Q: The target is a DUF4939 domain-containing protein from Cyprinoidei.

Target sequence: MARPASFSGEAALCSGFLLQCSLYLEMQPHLFVTDRAKVSFIISLLSGRALQWAEALWTAQSPQIHSLEGFVKHFREVFGQSTTE

Starting minibinder: SRRRRLSRAGALRALRRGRRAERALLRRLAAGDPDIQELVVEALAAVKILMHQLSALARAHDSGDDDLVDRSNAAVRISMRQFSDALRRLNS

This is the structural model for those sequences.
Amino acid sequence: MARPASFSGEAALCSGFLLQCSLYLEMQPHLFVTDRAKVSFIISLLSGRALQWAEALWTAQSPQIHSLEGFVKHFREVFGQSTTE
Amino acid sequence: SRRRRLSRAGALRALRRGRRAERALLRRLAAGDPDIQELVVEALAAVKILMHQLSALARAHDSGDDDLVDRSNAAVRISMRQFSDALRRLNS
Repeated sequence: MARPASFSGEAALCSGFLLQCSLYLEMQPHLFVTDRAKVSFIISLLSGRALQWAEALWTAQSPQIHSLEGFVKHFREVFGQSTTE
Repeated sequence: SRRRRLSRAGALRALRRGRRAERALLRRLAAGDPDIQELVVEALAAVKILMHQLSALARAHDSGDDDLVDRSNAAVRISMRQFSDALRRLNS
């Protein structure tokens, strides 16, 4: 199965990137069991500003890299488009 | 004089080794071995971060800014330790 394309921080691509990652991980649940592994997988696909952002979390061993839900929420807050009502 | 002489050439050599390690880890990821898969992805994330910081160290040397070189060396030391730890877990 092909890996998702890398993400460098472009806001218009953020939701598509996260969807591709989610589908890849969910189609292989036996290989990706823990949130730590799922977050590690996402980080392995980052480049540019997105990788720079993740470096700070990884180097500090921030609690956010141990929760997929928390990581994705913060990721969307940083790189996603604002959903204005 | 002490730990500070991570040279530009040393950073580039380490970067080449990191690229080879990344390719090997990607082949292991594609193999899909469930016993080690999670350790493989952790090592892959760690080597991506290390390579990014090695590139920054090489650019810091090119800048001639000694403070930037020192900060970049410190970041490389941390990420190299984290990558080594990930590899140790993968190999144990």

A: All structures and binding effects here are computed, not measured, and may be mistaken.

Q: Is changing the binder's Leu26 to His, Asp33 to Leu and Glu38 to Met harmful or helpful?

A: Very harmful, according to the predictions. In the starting binder, Leu26 rests against the target's Arg3, Asp33 grazes its Leu31, and Glu38 hydrogen-bonds to its Val33 and Thr34. Methionine cannot replace those bonds, but the candidate has no reliable placement on the target, so the blame cannot be divided.

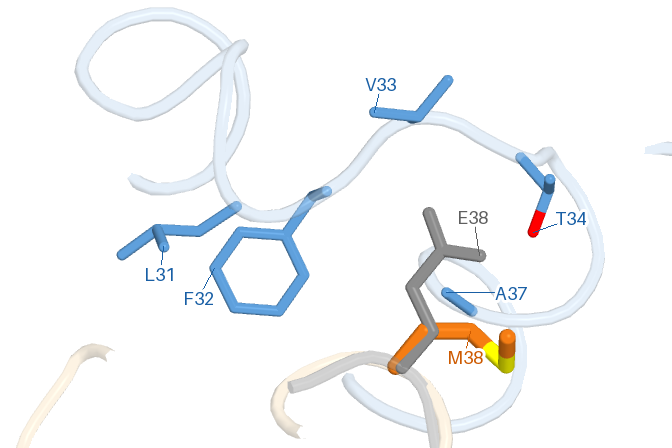
Glu38 to Met, overlaid on the earlier pose near target Val33 and Thr34, with the old side chain gray, the new one orange and target residues blue. Throughout, dashed lines are the polar contacts of just the one model drawn; only those that persist from model to model count as bonds in the text.

Q: Does the Ala75 to Leu candidate bind more tightly than the parent sequence, meaning the best so far?

A: Yes, it is predicted to bind more tightly. Ala75, in the binder's third helix, has no lasting target contact, while leucine just reaches the target's Thr59. So light a touch hardly explains the gain. Leu75 joins the parent sequence.

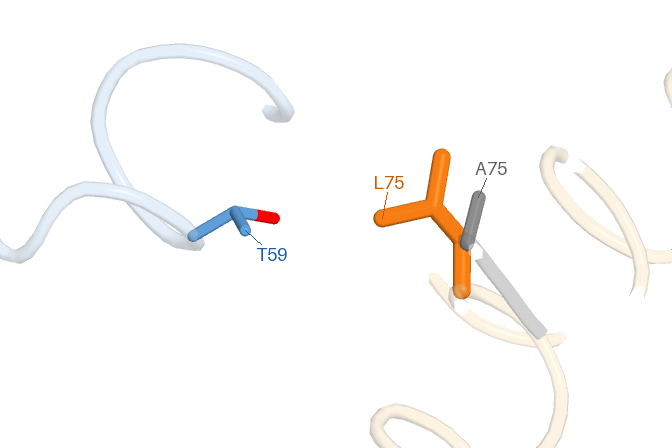
Ala75 to Leu, beside target Thr59.

Q: How does a candidate with Leu26 to Glu, Glu38 to Asp and His52 to Arg compare in affinity?

A: Its predicted affinity falls short of the parent sequence's. Glu26 forms a salt bridge with the target's Arg3, and Arg52 turns histidine's hydrogen bond with target Glu55 into another. The shorter Asp38, however, gives up the hydrogen bonds to target Val33 and Thr34. No substitution is isolated, but pairing charges evidently does not guarantee a gain.

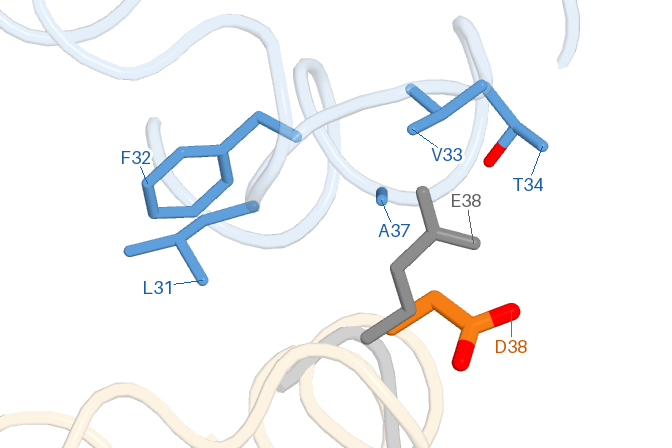
Glu38 to Asp, near target Val33, Thr34 and Ala37.

Q: Does binding get worse or better with Gln37 to Lys?

A: Much worse, most likely. Gln37, in the binder's second helix, lies against the target's Leu31, whereas lysine finds no stable partner. The binder shifts, its Pro34 leaves Leu31, and its Glu38 loses hydrogen bonds to target Thr34. A positive charge may be poorly suited to this nonpolar neighbor.

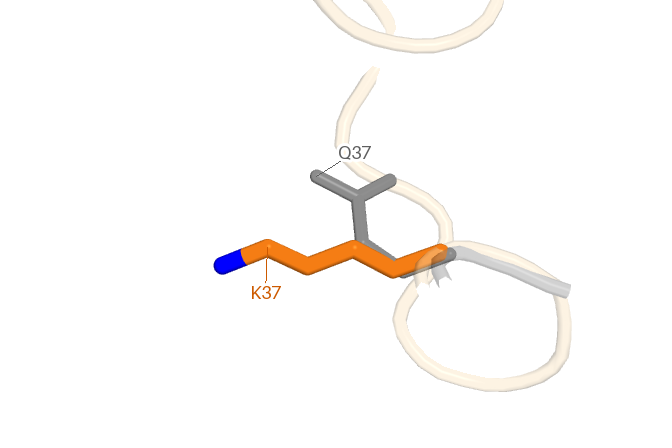
Gln37 to Lys, with the old binder overlaid on the new pose and no target residue close enough to draw.

Q: Are Val41 to Ser, Lys48 to Glu and Gln53 to Asn together harmful or helpful?

A: Very harmful, the predictions suggest. In the parent sequence, these second-helix residues all meet the target: Val41 at Phe32, Ala37 and Ser40, Lys48 at Ser44, and Gln53 at Glu55. The candidate sits differently, with each replacement merely brushing other residues. Lost nonpolar packing or the charge reversal could contribute. The parent sequence stays.

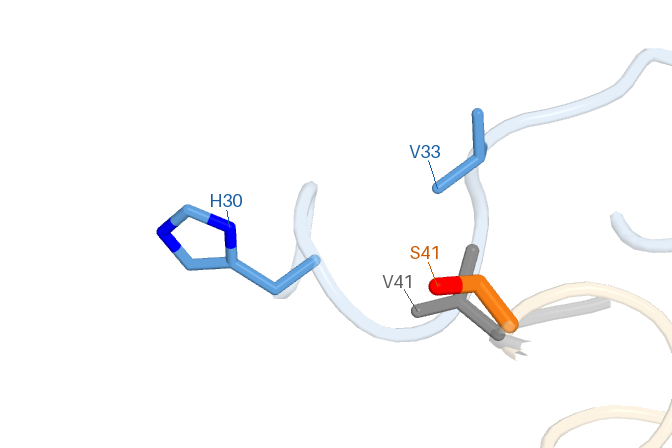
Val41 to Ser, with the old binder overlaid on the new pose, near target His30 and Val33.

Q: Does the Gln37 to Gly candidate bind the target more tightly?

A: No; predicted binding is weaker. Glycine keeps only a faint contact with the target's Leu31. Binder Pro34 also comes away from Leu31, and binder Lys48 from target Ser44. Since lysine loses the Leu31 packing too, glutamine probably helps seat this end of the helix.

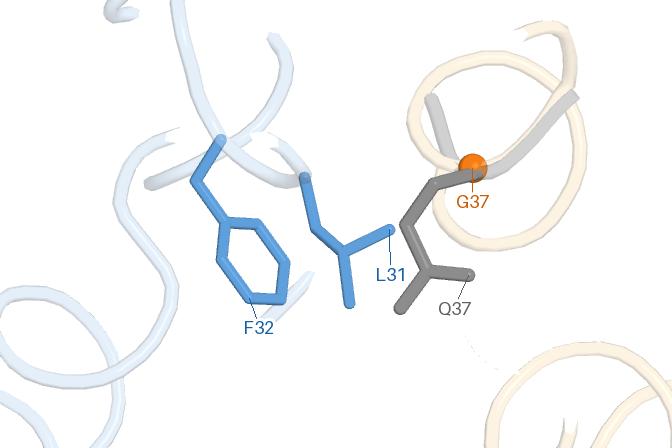
Gln37 to Gly, near target Leu31 and Phe32.

Q: How does Leu26 to Trp compare with the parent sequence?

A: It outperforms it in predicted affinity. Leucine, in the binder's first helix, packs only against the target's Arg3. Tryptophan keeps that contact and extends to Phe41 and Leu45, while binder Leu29 settles against target Phe32 and Phe41. The broad ring plausibly covers a hydrophobic patch that leucine cannot span. Trp26 is carried forward.

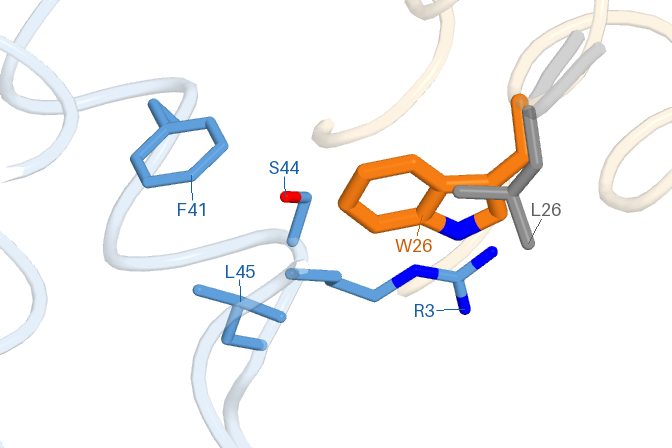
Leu26 to Trp, among target Arg3, Phe41, Ser44 and Leu45.

Q: Does binding get worse or better with Trp26 to Gln, His52 to Tyr and Ser79 to Glu?

A: Far worse, by prediction. Gln26 loses the target's Phe41 and Leu45 and only skims Arg3. Tyr52 keeps histidine's contacts with target Leu51, Gln52 and Glu55. Glu79 hydrogen-bonds to target Trp58 and Thr59, where serine only grazed Thr59, but it brings a negative charge close to Glu55. Both lost packing and repulsion are plausible causes.

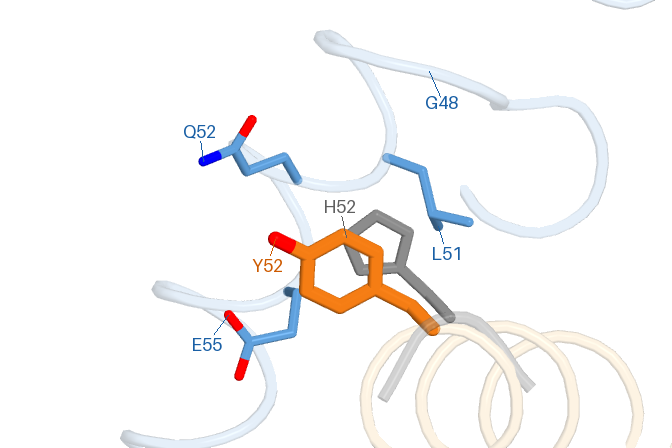
His52 to Tyr, near target Leu51, Gln52 and Glu55.

Q: Is combining Val41 to Thr, Glu42 to Asp and Ala46 to Trp harmful or helpful?

A: Harmful, the predictions say. Valine touches the target's Phe32, Ala37, Ser40 and Phe41, while the more polar threonine retains only Phe32. Asp42 preserves the salt bridge to target Arg36, and Trp46 meets target Trp58 as alanine does. Binder Glu38 also loses backbone hydrogen bonds to the target. Position 41 may need a fully nonpolar side chain, though neither serine nor threonine appears there as a lone substitution.

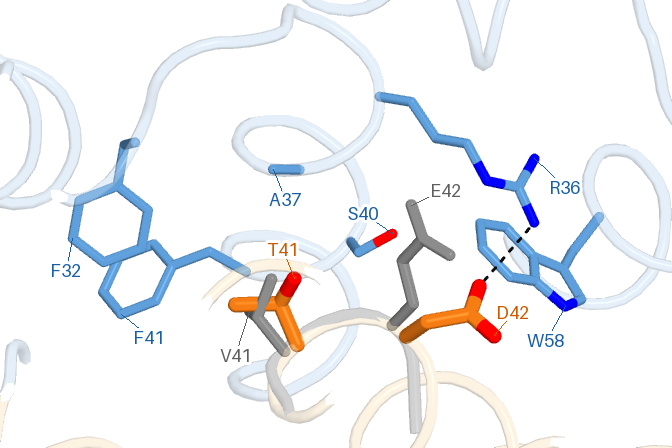
Val41 to Thr and Glu42 to Asp, near target Phe32, Arg36, Ala37, Ser40 and Phe41.

Q: Does the Leu44 to Gln candidate bind more tightly than the parent sequence?

A: No; binding is expected to be much weaker. Either residue makes only slight contact with the target's Ser44, and binder Ala46 loses its packing against target Trp58. That does little to explain so large a drop. Leucine may support the binder's own fold.

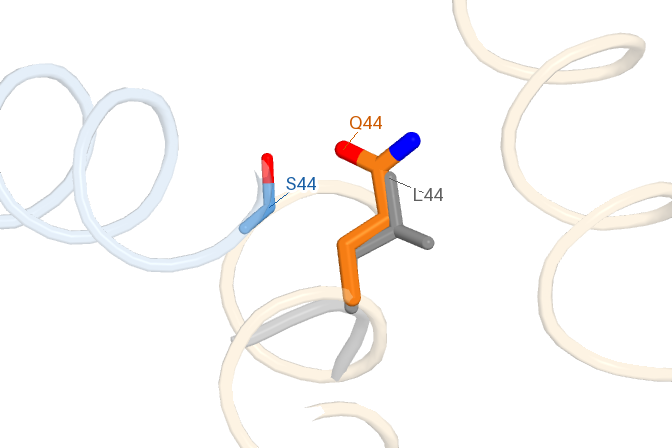
Leu44 to Gln, beside target Ser44.

Q: Where does Ala74 to Arg stand in affinity?

A: It closely matches the parent sequence in the predictions. Neither residue at this third-helix position keeps in contact with the target, which may explain the tolerance, although binder Ala46 and Ile78 lose contact with target Trp58 and Thr59, respectively. The substitution is not kept.

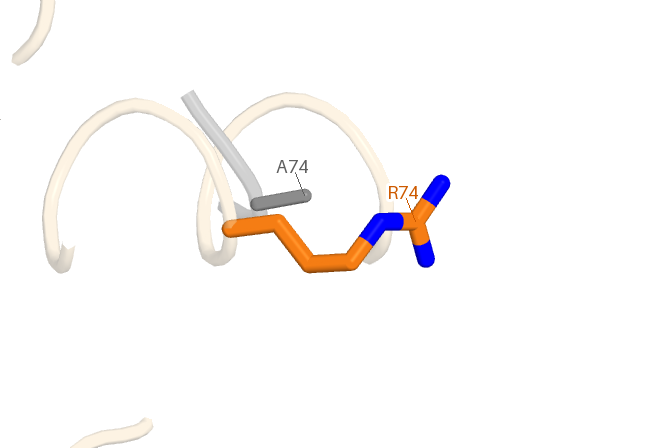
Ala74 to Arg, with no target residue close enough to draw.

Q: Does binding get worse or better with Glu38 to Asp, Gln53 to Gly and Val76 to Ala?

A: Better, most likely. Asp38 gives up the hydrogen bonds to the target's Val33 and Thr34, Gly53 gives up the one to Glu55, and position 76 stays clear of the target. Elsewhere, binder Leu44 packs against target Ser44 and binder Ile49 against target Ala54, while binder Val41 leaves target Phe32. Smaller side chains may let the helix settle closer, but none can take the credit alone, and Asp38 also appears in an earlier, weaker candidate. All three enter the parent sequence.

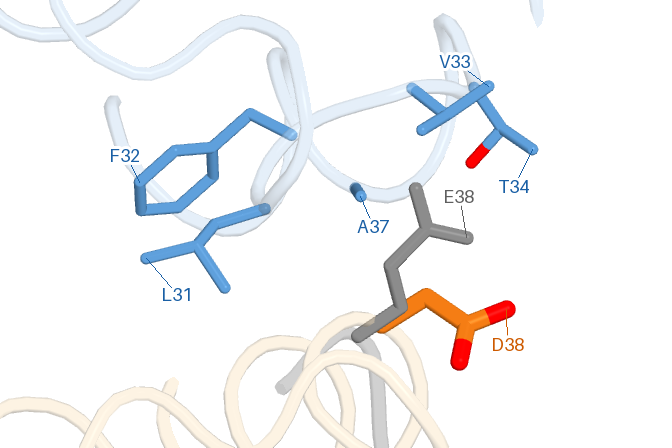
Glu38 to Asp, near target Val33, Thr34 and Ala37.

Q: Are Gly32 to Trp, Ala45 to Ile and Ile49 to Met harmful or helpful?

A: Very harmful in the predictions, with no dependable bound arrangement. In the parent sequence, the loop residue Gly32 grazes the target's Leu31, Ala45 nestles against its Ser40, Ile43 and Trp58, and Ile49 meets its Ile43, Ala54, Glu55 and Trp58. Isoleucine may overcrowd alanine's site, though either other substitution could be responsible.

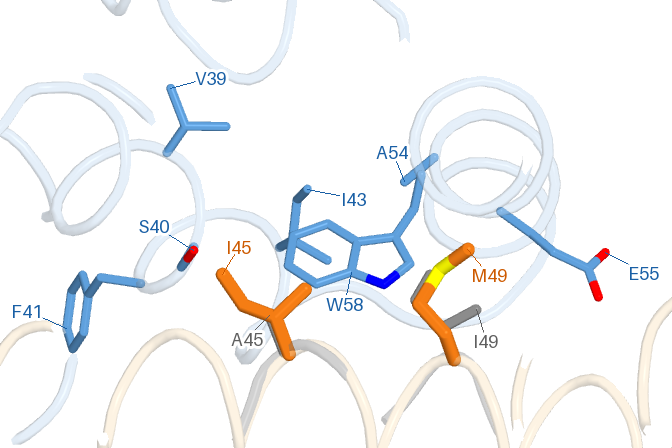
Ile49 to Met and Ala45 to Ile, overlaid on the earlier pose near target Ser40, Ile43, Ala54, Glu55 and Trp58.

Q: Does a candidate with Trp26 to Arg, Ile36 to Ser and Gly53 to Ser bind more tightly?

A: No; its computed binding is weaker. Arg26 hydrogen-bonds to the backbone of the target's Ser44, but loses tryptophan's packing on Phe41 and Leu45 and puts a positive charge beside Arg3. Binder Leu29 also leaves Phe41. Position 36 remains away from the target, and Ser53, like glycine, just brushes target Glu55. Position 26 is the likeliest cause, though it is not isolated.

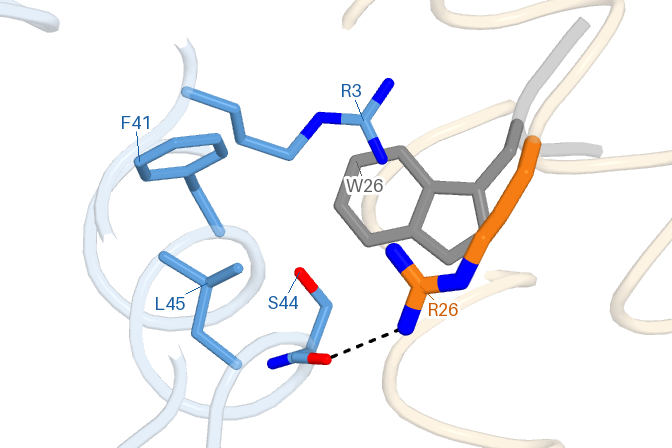
Trp26 to Arg, among target Arg3, Phe41, Ser44 and Leu45.

Q: How does Ile49 to Gly compare with the parent sequence?

A: It falls far short in predicted affinity, and no convincing complex emerges. Glycine removes the side chain that spans the target's Ile43, Ala54, Glu55 and Trp58, and it can also destabilize a helix. This lone substitution suggests that Ile49 is a central anchor.

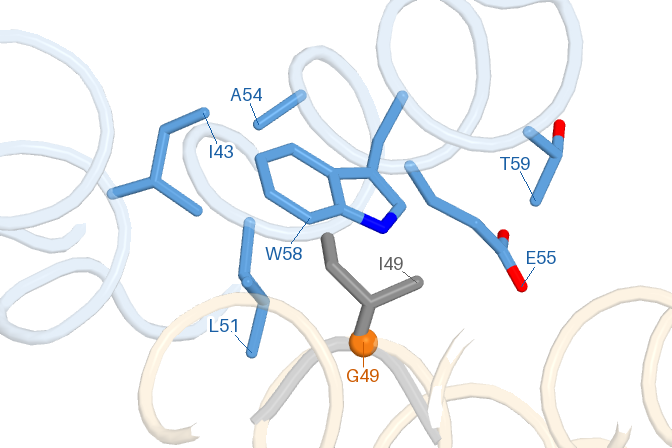
Ile49 to Gly, overlaid on the earlier pose near target Ile43, Ala54, Glu55 and Trp58.

Q: Does binding get worse or better with Glu42 to Asp, Ala45 to Ser and Gln82 to Arg?

A: Worse, most likely. Asp42 keeps the salt bridge to the target's Arg36 and adds a hydrogen bond to its Ser40. The polar Ser45 loses alanine's contact with target Trp58. Arg82 keeps glutamine's hydrogen bond to the Trp58 backbone but not the one to target Thr59. Packing also thins around binder Val41, Ile49 and Ile78, which may outweigh the added bond.

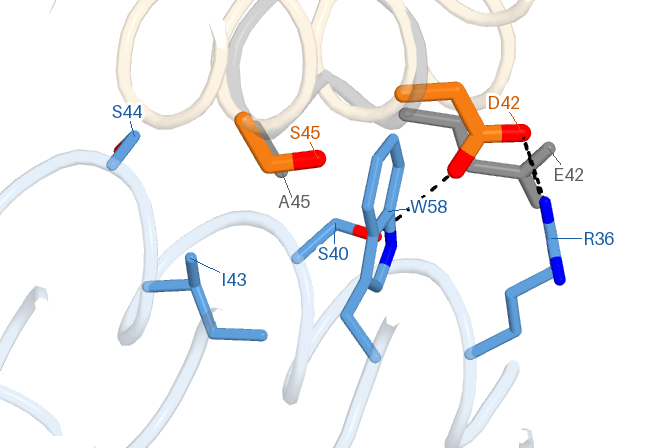
Ala45 to Ser and Glu42 to Asp, near target Arg36, Ser40, Ile43 and Trp58.

Q: Which candidate is best overall?

A: The one combining Leu26 to Trp, Glu38 to Asp, Gln53 to Gly, Ala75 to Leu and Val76 to Ala. It is predicted to bind far better than the starting binder, with a confidently modelled interface.

Final sequence: SRRRRLSRAGALRALRRGRRAERALWRRLAAGDPDIQDLVVEALAAVKILMHGLSALARAHDSGDDDLVDRSNALARISMRQFSDALRRLNS

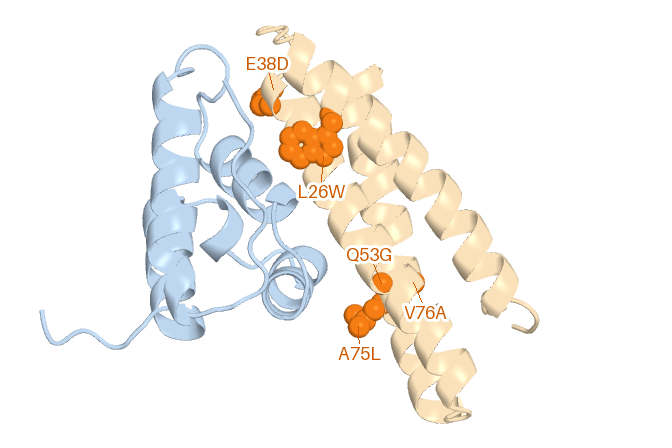
The whole final complex, with the target pale blue, the binder pale orange and side chains that differ from the start as orange spheres.

Q: What does this target want from a binder?

A: The predictions favor close nonpolar packing, led by the binder's second helix. Lone substitutions give the clearest support: a large aromatic at 26 for the target's Phe41 and Leu45, glutamine at 37 against its Leu31, isoleucine at 49 against its Ile43 and Trp58, and leucines at 44 and 75, for less evident reasons.

Combined substitutions more tentatively favor a nonpolar valine at 41 and a small alanine at 45. The best candidate also keeps Glu42 paired with target Arg36, His52 against target Leu51, Gln52 and Glu55, and Gln82 bonded to the backbone of target Trp58 and Thr59. Side-chain hydrogen bonds from binder positions 38 and 53 appear dispensable.

The predictions argue against lysine or glycine at 37, glutamine at 44 and glycine at 49. Less firmly, they discourage polar residues at 26, 41 and 45, like charges beside the target's Arg3 or Glu55, and trading away packing for an extra salt bridge or hydrogen bond.